# Fitting a minibinder to CDP-glucose 4,6-dehydratase

The site on CDP-glucose 4,6-dehydratase from Candidatus Accumulibacter posed a mixed chemical problem. It presented aromatic and aliphatic side chains to be shielded from water, a strand whose backbone could take hydrogen-bonding partners, and scattered charges. A 94-residue minibinder had to accommodate all three within one fold.

Target sequence: MEELVIQPAFWKDRRVLLTGHTGFKGSWLAMWLQSMGARVVGYALPPSTQPNLFELAGLARQMVSILADIRDPERLRRAFTDHPPEVVFHLAAQARINLFCP

Starting binder: MSLADLFSSLFAPPPRLDKDEDAEAIKKAFNLKKAIPEMFAMLDKFIEELPLSEEEKEALREQAKEEKEKGPDEVIFVLVGPGGERYFFSLRAQ

The predicted pose of the binder on its target:
């Protein structure tokens, strides 16, 4: 028997911090988690593409969205203090690109 | 310094979870290897239901196709335990 891919009951009222929520996959993940009842806080730079799912779906009005840089340790610490998460998703594609492009 | 190291250095302890939570619990609750194809299968339906013009919907469908064709991204999960423990893992690095 294959395991269930997603367990919605686990996510209901779950406090989640999601980095990269303004990217395409991040925006979709935020919407999916919210549909299962998660309390999602997003932390990312503004969206880098036009059009983009973040703006077209109106996510800024549906969730706590913090537009800031993950390399700003004070702002990130304040986000965690203000919105203490139980689970953190980090979508790493942008960070890997920055690390390998001197 | 990795992003995981940065997270570990900046956080006050989170609220304690009442149950035994760890990386294995997250993997069971959200199996990313199986979830990514399901995400793309559901995405067409969600795009169709958005209150957008057909031109905007088509642009999103093209982005979804491009994201699917890029192959798997690295996704880093951080589970925060009841005693403030930080567990970092990457599905690509497994």
């Amino acid at each position: 028997m294959e395991e269930l891919v997603i367990q919605p009951a686990f996510w209901k009222d779950r406090r989640v911090l999601l980095t990269g929520h303004t990217g395409f996959k991040g925006s979709w993940l935020a919407m999916w988690l919210q549909s299962m009842g998660a309390r999602v806080v997003g932390y990312a730079l503004p969206p880098s593409t036009q059009p983009n799912l973040f703006e077209l779906a109106g996510l800024a009005r549906q969730m706590v969205s913090i537009l800031a840089d993950i390399r700003d340790p004070e702002r990130l610490r304040r986000a965690f203090t203000d919105h203490p998460p139980e689970v953190v998703f980090h979508l790493a594609a942008q960070a890997r690109i920055n690390l390998f492009c001197p | 310094m990795s992003l995981a190291d940065l997270f570990s250095s900046l956080f006050a302890p989170p609220p304690r979870l009442d149950k035994d939570e760890d990386a294995e619990a997250i993997k069971k609750a959200f199996n990313l290897k199986k979830a990514i194809p399901e995400m793309f299968a559901m995405l067409d339906k969600f795009i169709e239901e958005l209150p957008l013009s057909e031109e905007e919907k088509e642009a999103l469908r093209e982005q979804a196709k491009e994201e699917k064709e890029k192959g798997p991204d690295e996704v880093i999960f951080v589970l925060v335990g009841p005693g403030g423990e930080r567990y970092f893992f990457s599905l690509r690095a497994q």

All complexes were modelled, and every binding outcome was a prediction drawn from those models rather than a measurement. Each mutant of the binder was made from and compared with the baseline, the best design up to that point.

## Mutant 1

P14L, L17V and R92K left predicted binding about the same and were not kept. Lysine at binder position 92 removed a close approach of like charges with target Arg96, while loop positions 14 and 17 made no steady target contact before or after. Lost packing elsewhere, on target Phe10 and Leu91, may have offset any electrostatic relief.

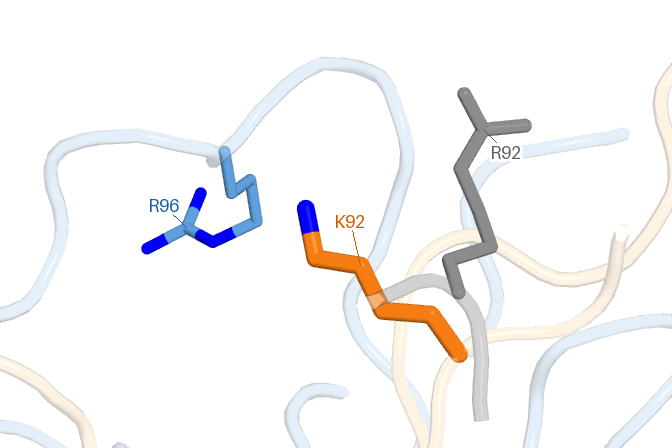
R92K near target Arg96, with the old side chain gray, the new one orange and target residues blue. Here and below, any dashes link polar atoms that lie close in one sampled model; the discussion ignores those that don't recur across predictions.

## Mutant 2

With A4Y, S9E and V75T, the modelled interface was no better or worse, and the baseline stood. Binder Glu9 formed a salt bridge with target Arg77, but Tyr4 only grazed target Leu99, and Thr75 gave up valine's packing on target Leu91. A backbone hydrogen bond to target Glu86 also disappeared, so gains and losses may have cancelled.

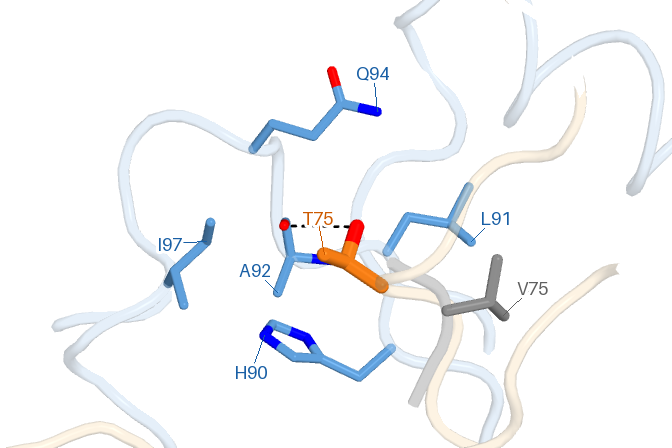
V75T with target His90, Leu91 and Ala92.

## Mutant 3

A4Y, K28N and E56D produced no appreciable predicted change and were set aside. In a shifted pose, binder residue 28 exchanged a backbone hydrogen bond to target Gln7 for packing against target Phe10 and Trp11. The binder's shorter Asp56 still reached target Leu56, and its Tyr4 found no steady partner.

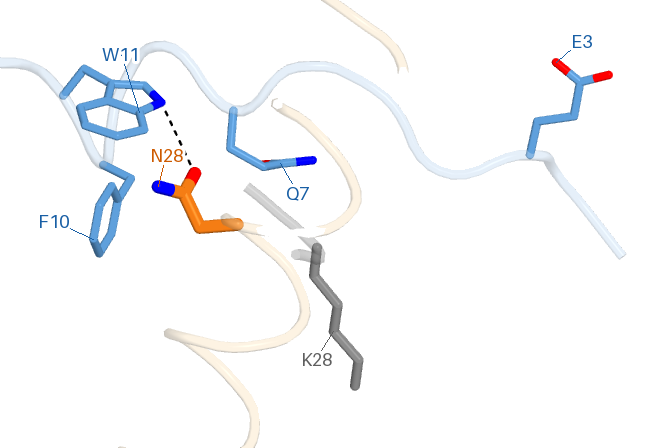
K28N with target Gln7, Phe10 and Trp11.

## Mutant 4

F11L, M39E and F40V were predicted to impair binding and were rejected. The mutant could not be placed reliably, leaving its contacts unknown. In the baseline, binder Phe11 had rested on target Phe80, and binder Met39 on target Trp28 and Trp32. Putting a carboxylate against those tryptophans was plausibly costly, although two aromatic rings were removed at the same time.

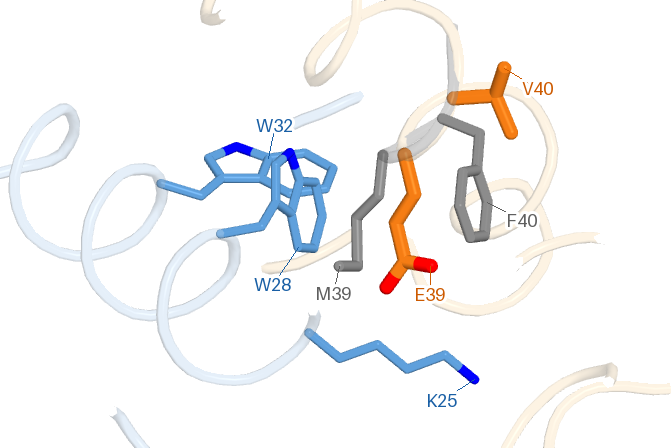
M39E and F40V with target Lys25, Trp28 and Trp32.

## Mutant 5

S9E, A25L and V75T gave a predicted gain, and all three entered the baseline. Binder Leu25 covered target Phe10 and Val87, where alanine had made no steady contact, and binder Glu9 paired with target Arg77. As the pose shifted, binder residue 75 moved from target Leu91 to Ala92, forming a backbone hydrogen bond there. Since S9E and V75T had appeared in the neutral mutant 2, the added nonpolar surface of Leu25 was a plausible contributor, though it was not tested alone.

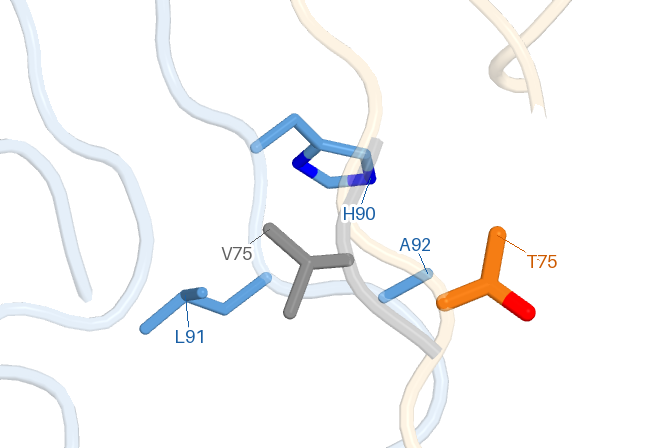
V75T beside target His90, Leu91 and Ala92.

## Mutant 6

K28N, L43V and E74I improved the modelled interface and were carried forward. Binder Glu74 had only brushed the target, whereas Ile74 packed against target Lys25 and Leu91 in another shifted pose. Isoleucine suits both strands and nonpolar neighbors, which may have helped. Binder Asn28 kept target Phe10 but lost a hydrogen bond to Gln7, and binder Val43 kept target Phe24 but released Trp28. The individual effects could not be separated.

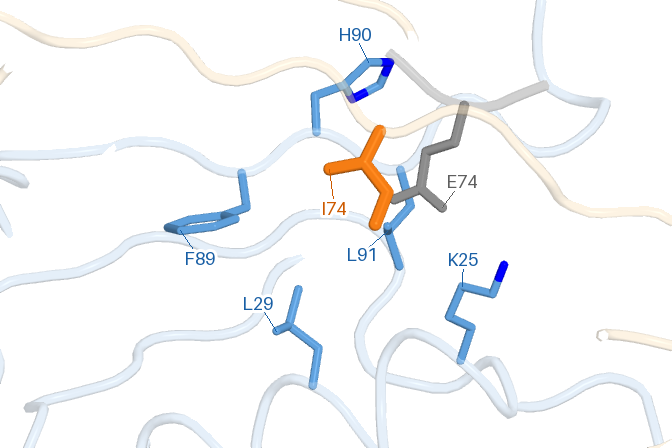
E74I with target Lys25, Phe89 and Leu91, the old binder superposed on the new pose.

## Mutant 7

L10E, L25K and L60R caused a large predicted loss and were discarded. No reliable pose emerged. All three binder leucines had covered hydrophobic target residues: Leu10 lay on Leu76 and Phe80, Leu25 on Phe10, and Leu60 on Phe24, Leu53 and Leu56. The likely penalty was that of stripping water from charged groups to bury them in these patches.

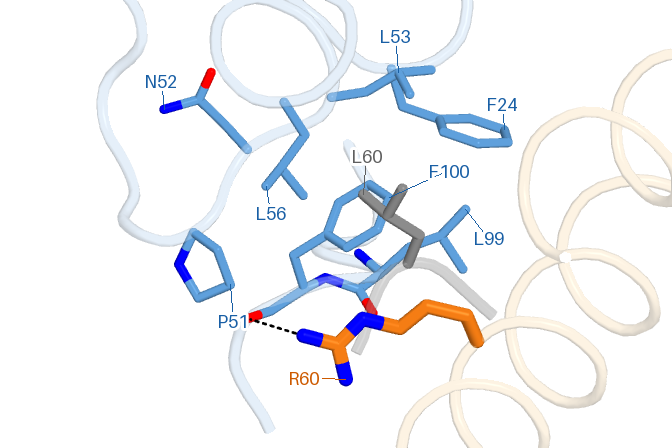
L60R with target Phe24, Leu53 and Leu56.

## Mutant 8

With F40Y, E56I and L79F, the modelled interface deteriorated sharply, and the baseline was retained. Binder Phe40 had packed against target Phe24, Lys25 and Trp28, but tyrosine merely skimmed Lys25, perhaps because its hydroxyl fitted poorly. Binder residue 56 switched from target Leu56 to Pro51, while binder Phe79 preserved leucine's contacts with target Pro85 and Glu86.

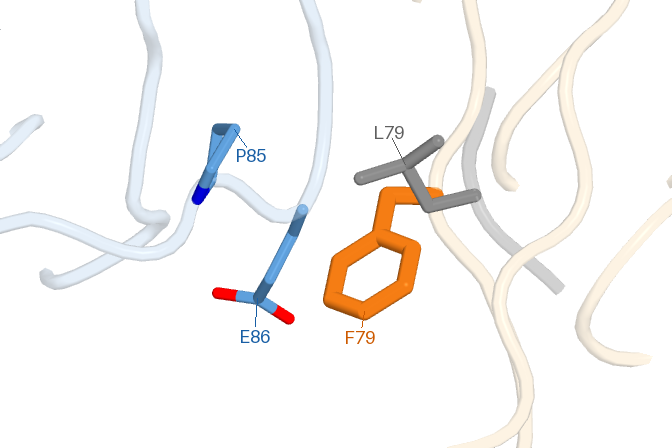
L79F with target Pro85 and Glu86.

## Mutant 9

A35L and A93P were predicted to impair binding severely and were dropped. Binder Leu35 kept target Ile6 and added Leu4, but binder Asn31 lost its hydrogen bond and packing with target Val5. Binder Pro93 lost alanine's faint contact with target Lys25. Crowding by leucine or backbone restriction by proline was possible, but the contacts did not explain so large a loss.

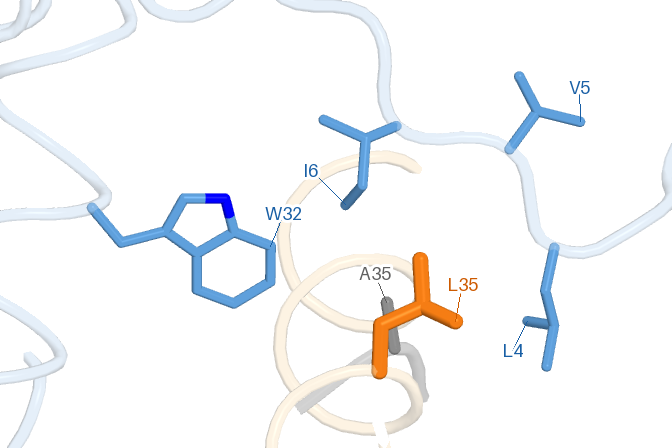
A35L with target Leu4, Val5, Ile6 and Trp32.

## Mutant 10

I47D, L60V and I76V brought a large predicted loss, so none was kept. Binder Asp47 abandoned isoleucine's contact with target Phe24. The shorter binder Val60 touched target Phe24 and Trp28 but no longer reached Leu53 or Leu56, while binder Val76 stayed on target Phe89. Thinner hydrophobic coverage around target Phe24 and the two leucines was a reasonable explanation.

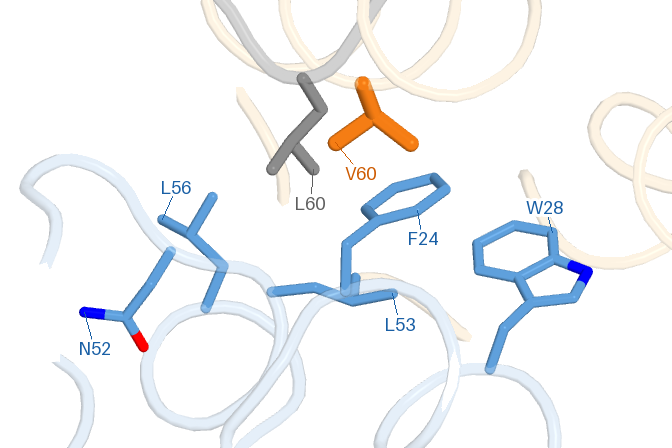
L60V with target Phe24, Trp28, Leu53 and Leu56.

## Mutant 11

After E21I, E67W and F89Y, the modelled interface deteriorated, leaving the baseline in place. Binder Trp67 extended glutamate's contact with target Phe24 to Lys25 and Trp28, while binder positions 21 and 89 remained without steady partners. Elsewhere, binder Asn31 lost contacts with target Val5. The wider aromatic contact was either unhelpful or outweighed by other changes.

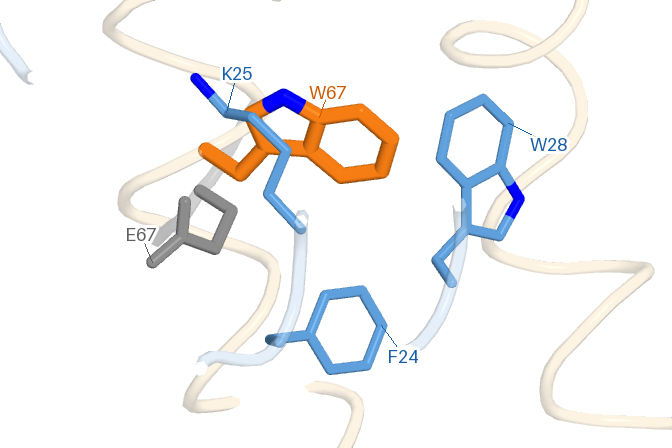
E67W with target Phe24, Lys25 and Trp28.

## Mutant 12

A4Y and P14L were predicted to improve binding, and this mutant became the baseline. Unlike proline, binder Leu14 packed against target Phe80 and Pro84, whereas binder Tyr4 made no steady contact. Extending the hydrophobic patch beside the first helix may have helped, but neither mutation was isolated. Leu14 had found no partner in mutant 1, suggesting that its reach depended on the surrounding sequence and pose.

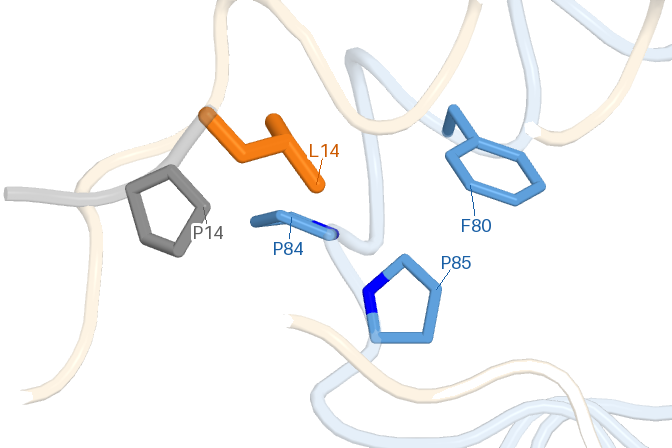
P14L with target Phe80, Pro84 and Pro85.

## Mutant 13

E56D and S90R led to a large predicted loss and were rejected. One methylene shorter than glutamate, binder Asp56 scarcely reached target Leu56, and packing on target Trp28 and Leu53 was lost elsewhere. Binder position 90 had no steady target contact in either form. E56D had been tolerated in mutant 3, so the newer pose or an indirect effect of arginine may have mattered.

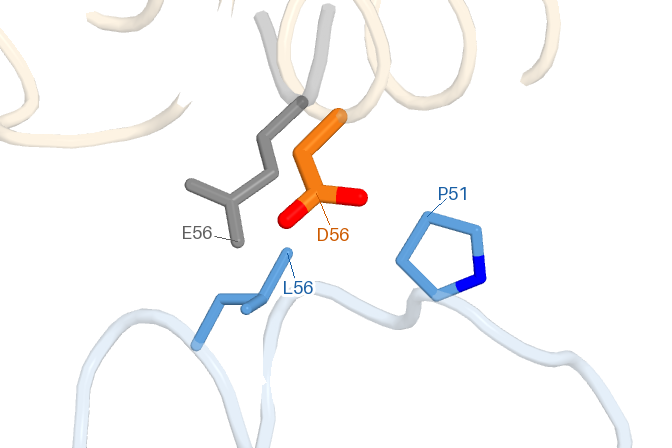
E56D with target Pro51 and Leu56.

## Mutant 14

I36F, F77I and F89V worsened the modelled interface and were not adopted. Binder Phe36 added target Lys25 and Trp32 to isoleucine's partners, Trp28 and Leu29. However, binder Ile77 lost the backbone hydrogen bond and packing that phenylalanine had made with target Val88, possibly loosening the strand pairing. Binder position 89 remained out of steady contact.

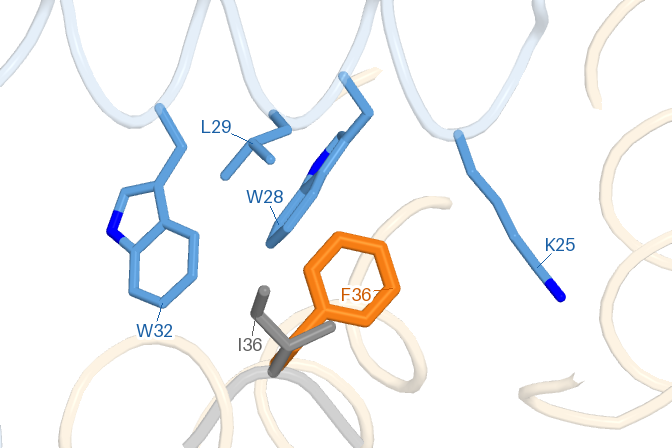
I36F with target Lys25, Trp28, Leu29 and Trp32.

## Mutant 15

L3I, F40L and A64G were predicted to weaken binding greatly, and the baseline held. Binder Ile3 preserved contact with target Ile70 and His90. Binder Leu40, however, lost target Phe24 and Trp28, keeping only Lys25, and binder Gly64 largely withdrew from target Phe24. Smaller side chains probably left these rings poorly covered. The salt bridge to target Arg77 also disappeared.

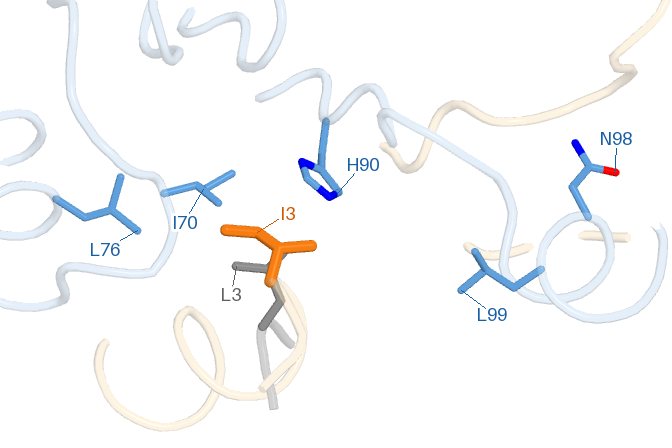
L3I with target Ile70, Leu76 and His90.

## Mutant 16

With M39F and F40L, the modelled interface deteriorated markedly, and both were discarded. Binder Phe39 maintained methionine's packing on target Trp28 and Trp32 and added a backbone hydrogen bond to Trp28. Binder Leu40 kept only target Trp28, losing Phe24 and Lys25. A ring at position 39 apparently could not replace one at position 40.

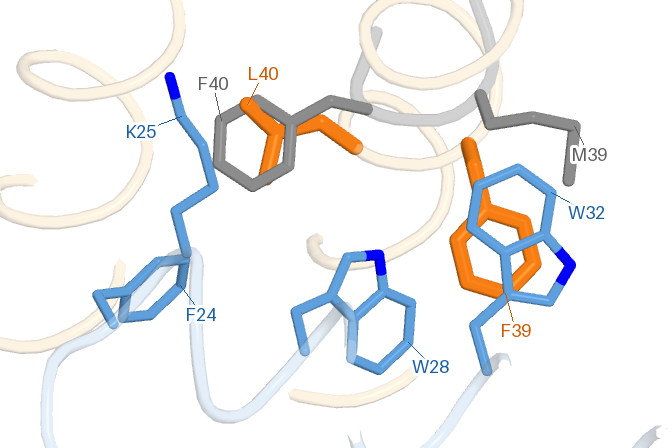
F40L and M39F with target Phe24, Lys25, Trp28 and Trp32.

## Mutant 17

N28V, E38N and D73W produced a large predicted loss and were not retained. Binder Trp73 leaned on target Ala93 but lacked the backbone hydrogen bond that aspartate had made with target Ala92, suggesting a frayed strand pairing. Binder Val28 added contacts with target Gln7 and Trp11, and binder Asn38 lost only marginal ones. Binder Ile36 also came away from target Trp28 and Leu29.

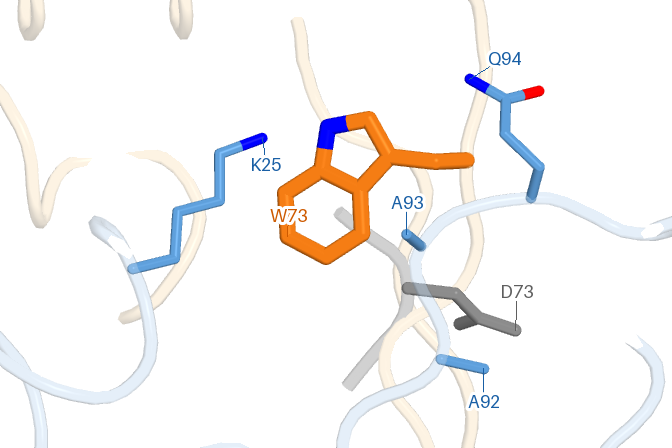
D73W with target Lys25, Ala92, Ala93 and Gln94, the old binder superposed on the new pose.

## Mutant 18

I36F and F89V were predicted to impair binding, so the baseline remained. Binder Phe36 again spread over target Lys25, Trp28, Leu29 and Trp32, and binder Val89 had no steady partner. Comparison with mutant 14 showed that a loss did not require F77I. Excess bulk at position 36, or weaker support for the binder's own fold at position 89, could have been responsible.

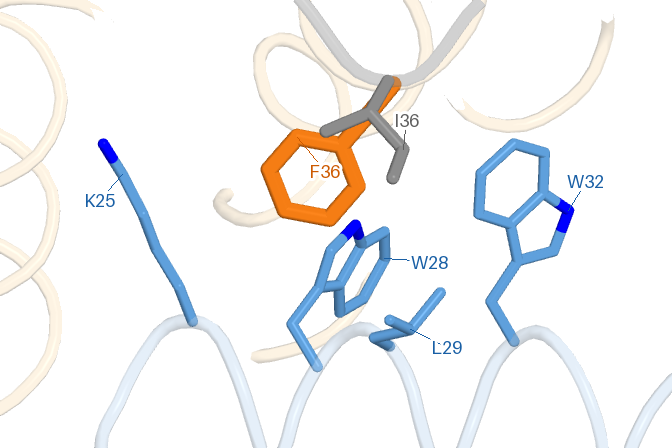
I36F beside target Lys25, Trp28, Leu29 and Trp32.

## Mutant 19

I36F and A64G gave a predicted loss and were set aside. Here binder Phe36 contacted only target Trp28, losing Leu29, and binder Gly64 hardly reached target Phe24, on which alanine had packed. Glycine may also have destabilized its helix. Every mutant containing I36F fared worse than the baseline, although each carried other mutations.

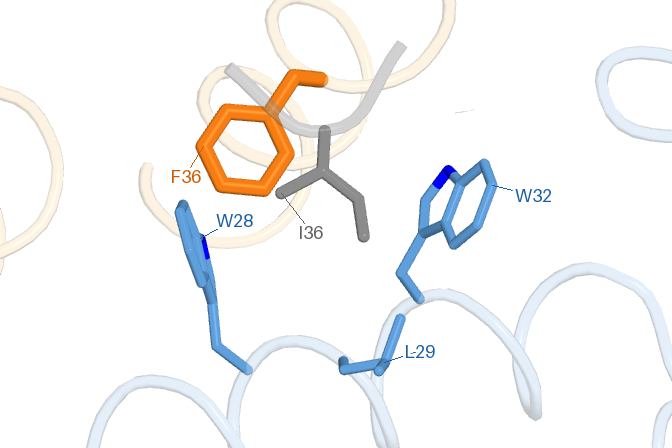
I36F with target Trp28, Leu29 and Trp32.

## The resulting design and the target's preferences

Mutant 12 was the best design overall, with a large predicted gain over the start and a confidently modelled interface. It carried A4Y, S9E, P14L, A25L, K28N, L43V, E74I and V75T.

Final binder: MSLYDLFSELFAPLPRLDKDEDAELIKNAFNLKKAIPEMFAMVDKFIEELPLSEEEKEALREQAKEEKEKGPDITIFVLVGPGGERYFFSLRAQ

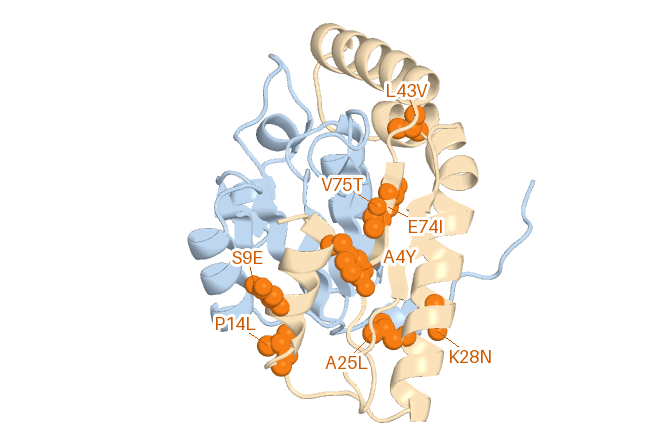
The final complex, with the target pale blue, the binder pale orange and side chains that differ from the start as orange spheres.

The predictions favored closely fitted hydrophobic coverage of the target's aromatic residues. Target Phe24, Trp28 and Trp32 were covered by binder Ile36, Met39, Phe40, Val43, Phe46, Leu60 and Ala64. Phenylalanine at 40 and leucine at 60 appeared especially worth preserving, as every mutant replacing either lost ground, though always alongside other mutations. Around target Leu76 and Phe80, the favored design used nonpolar Phe7, Leu10, Phe11 and Leu14, with its Glu9 pairing with target Arg77. Aliphatic binder residues also suited target Phe10 and Val87 (Leu25), Trp11 (Leu32) and Leu91 (Ile74).

The models also favored an intact strand pairing, in which binder Asp73, Thr75, Phe77 and Leu79 made backbone hydrogen bonds with target Ala92, His90, Val88 and Glu86, respectively. They disfavored combinations that put charges on the hydrophobic patches, trimmed binder positions 40, 60 or 64, or disturbed that pairing. Added bulk at binder positions 35, 36 and 67 often touched more target residues yet accompanied predicted losses, so the predictions favored enlarging side chains mainly where they could reach nonpolar surface from a previously unengaged position.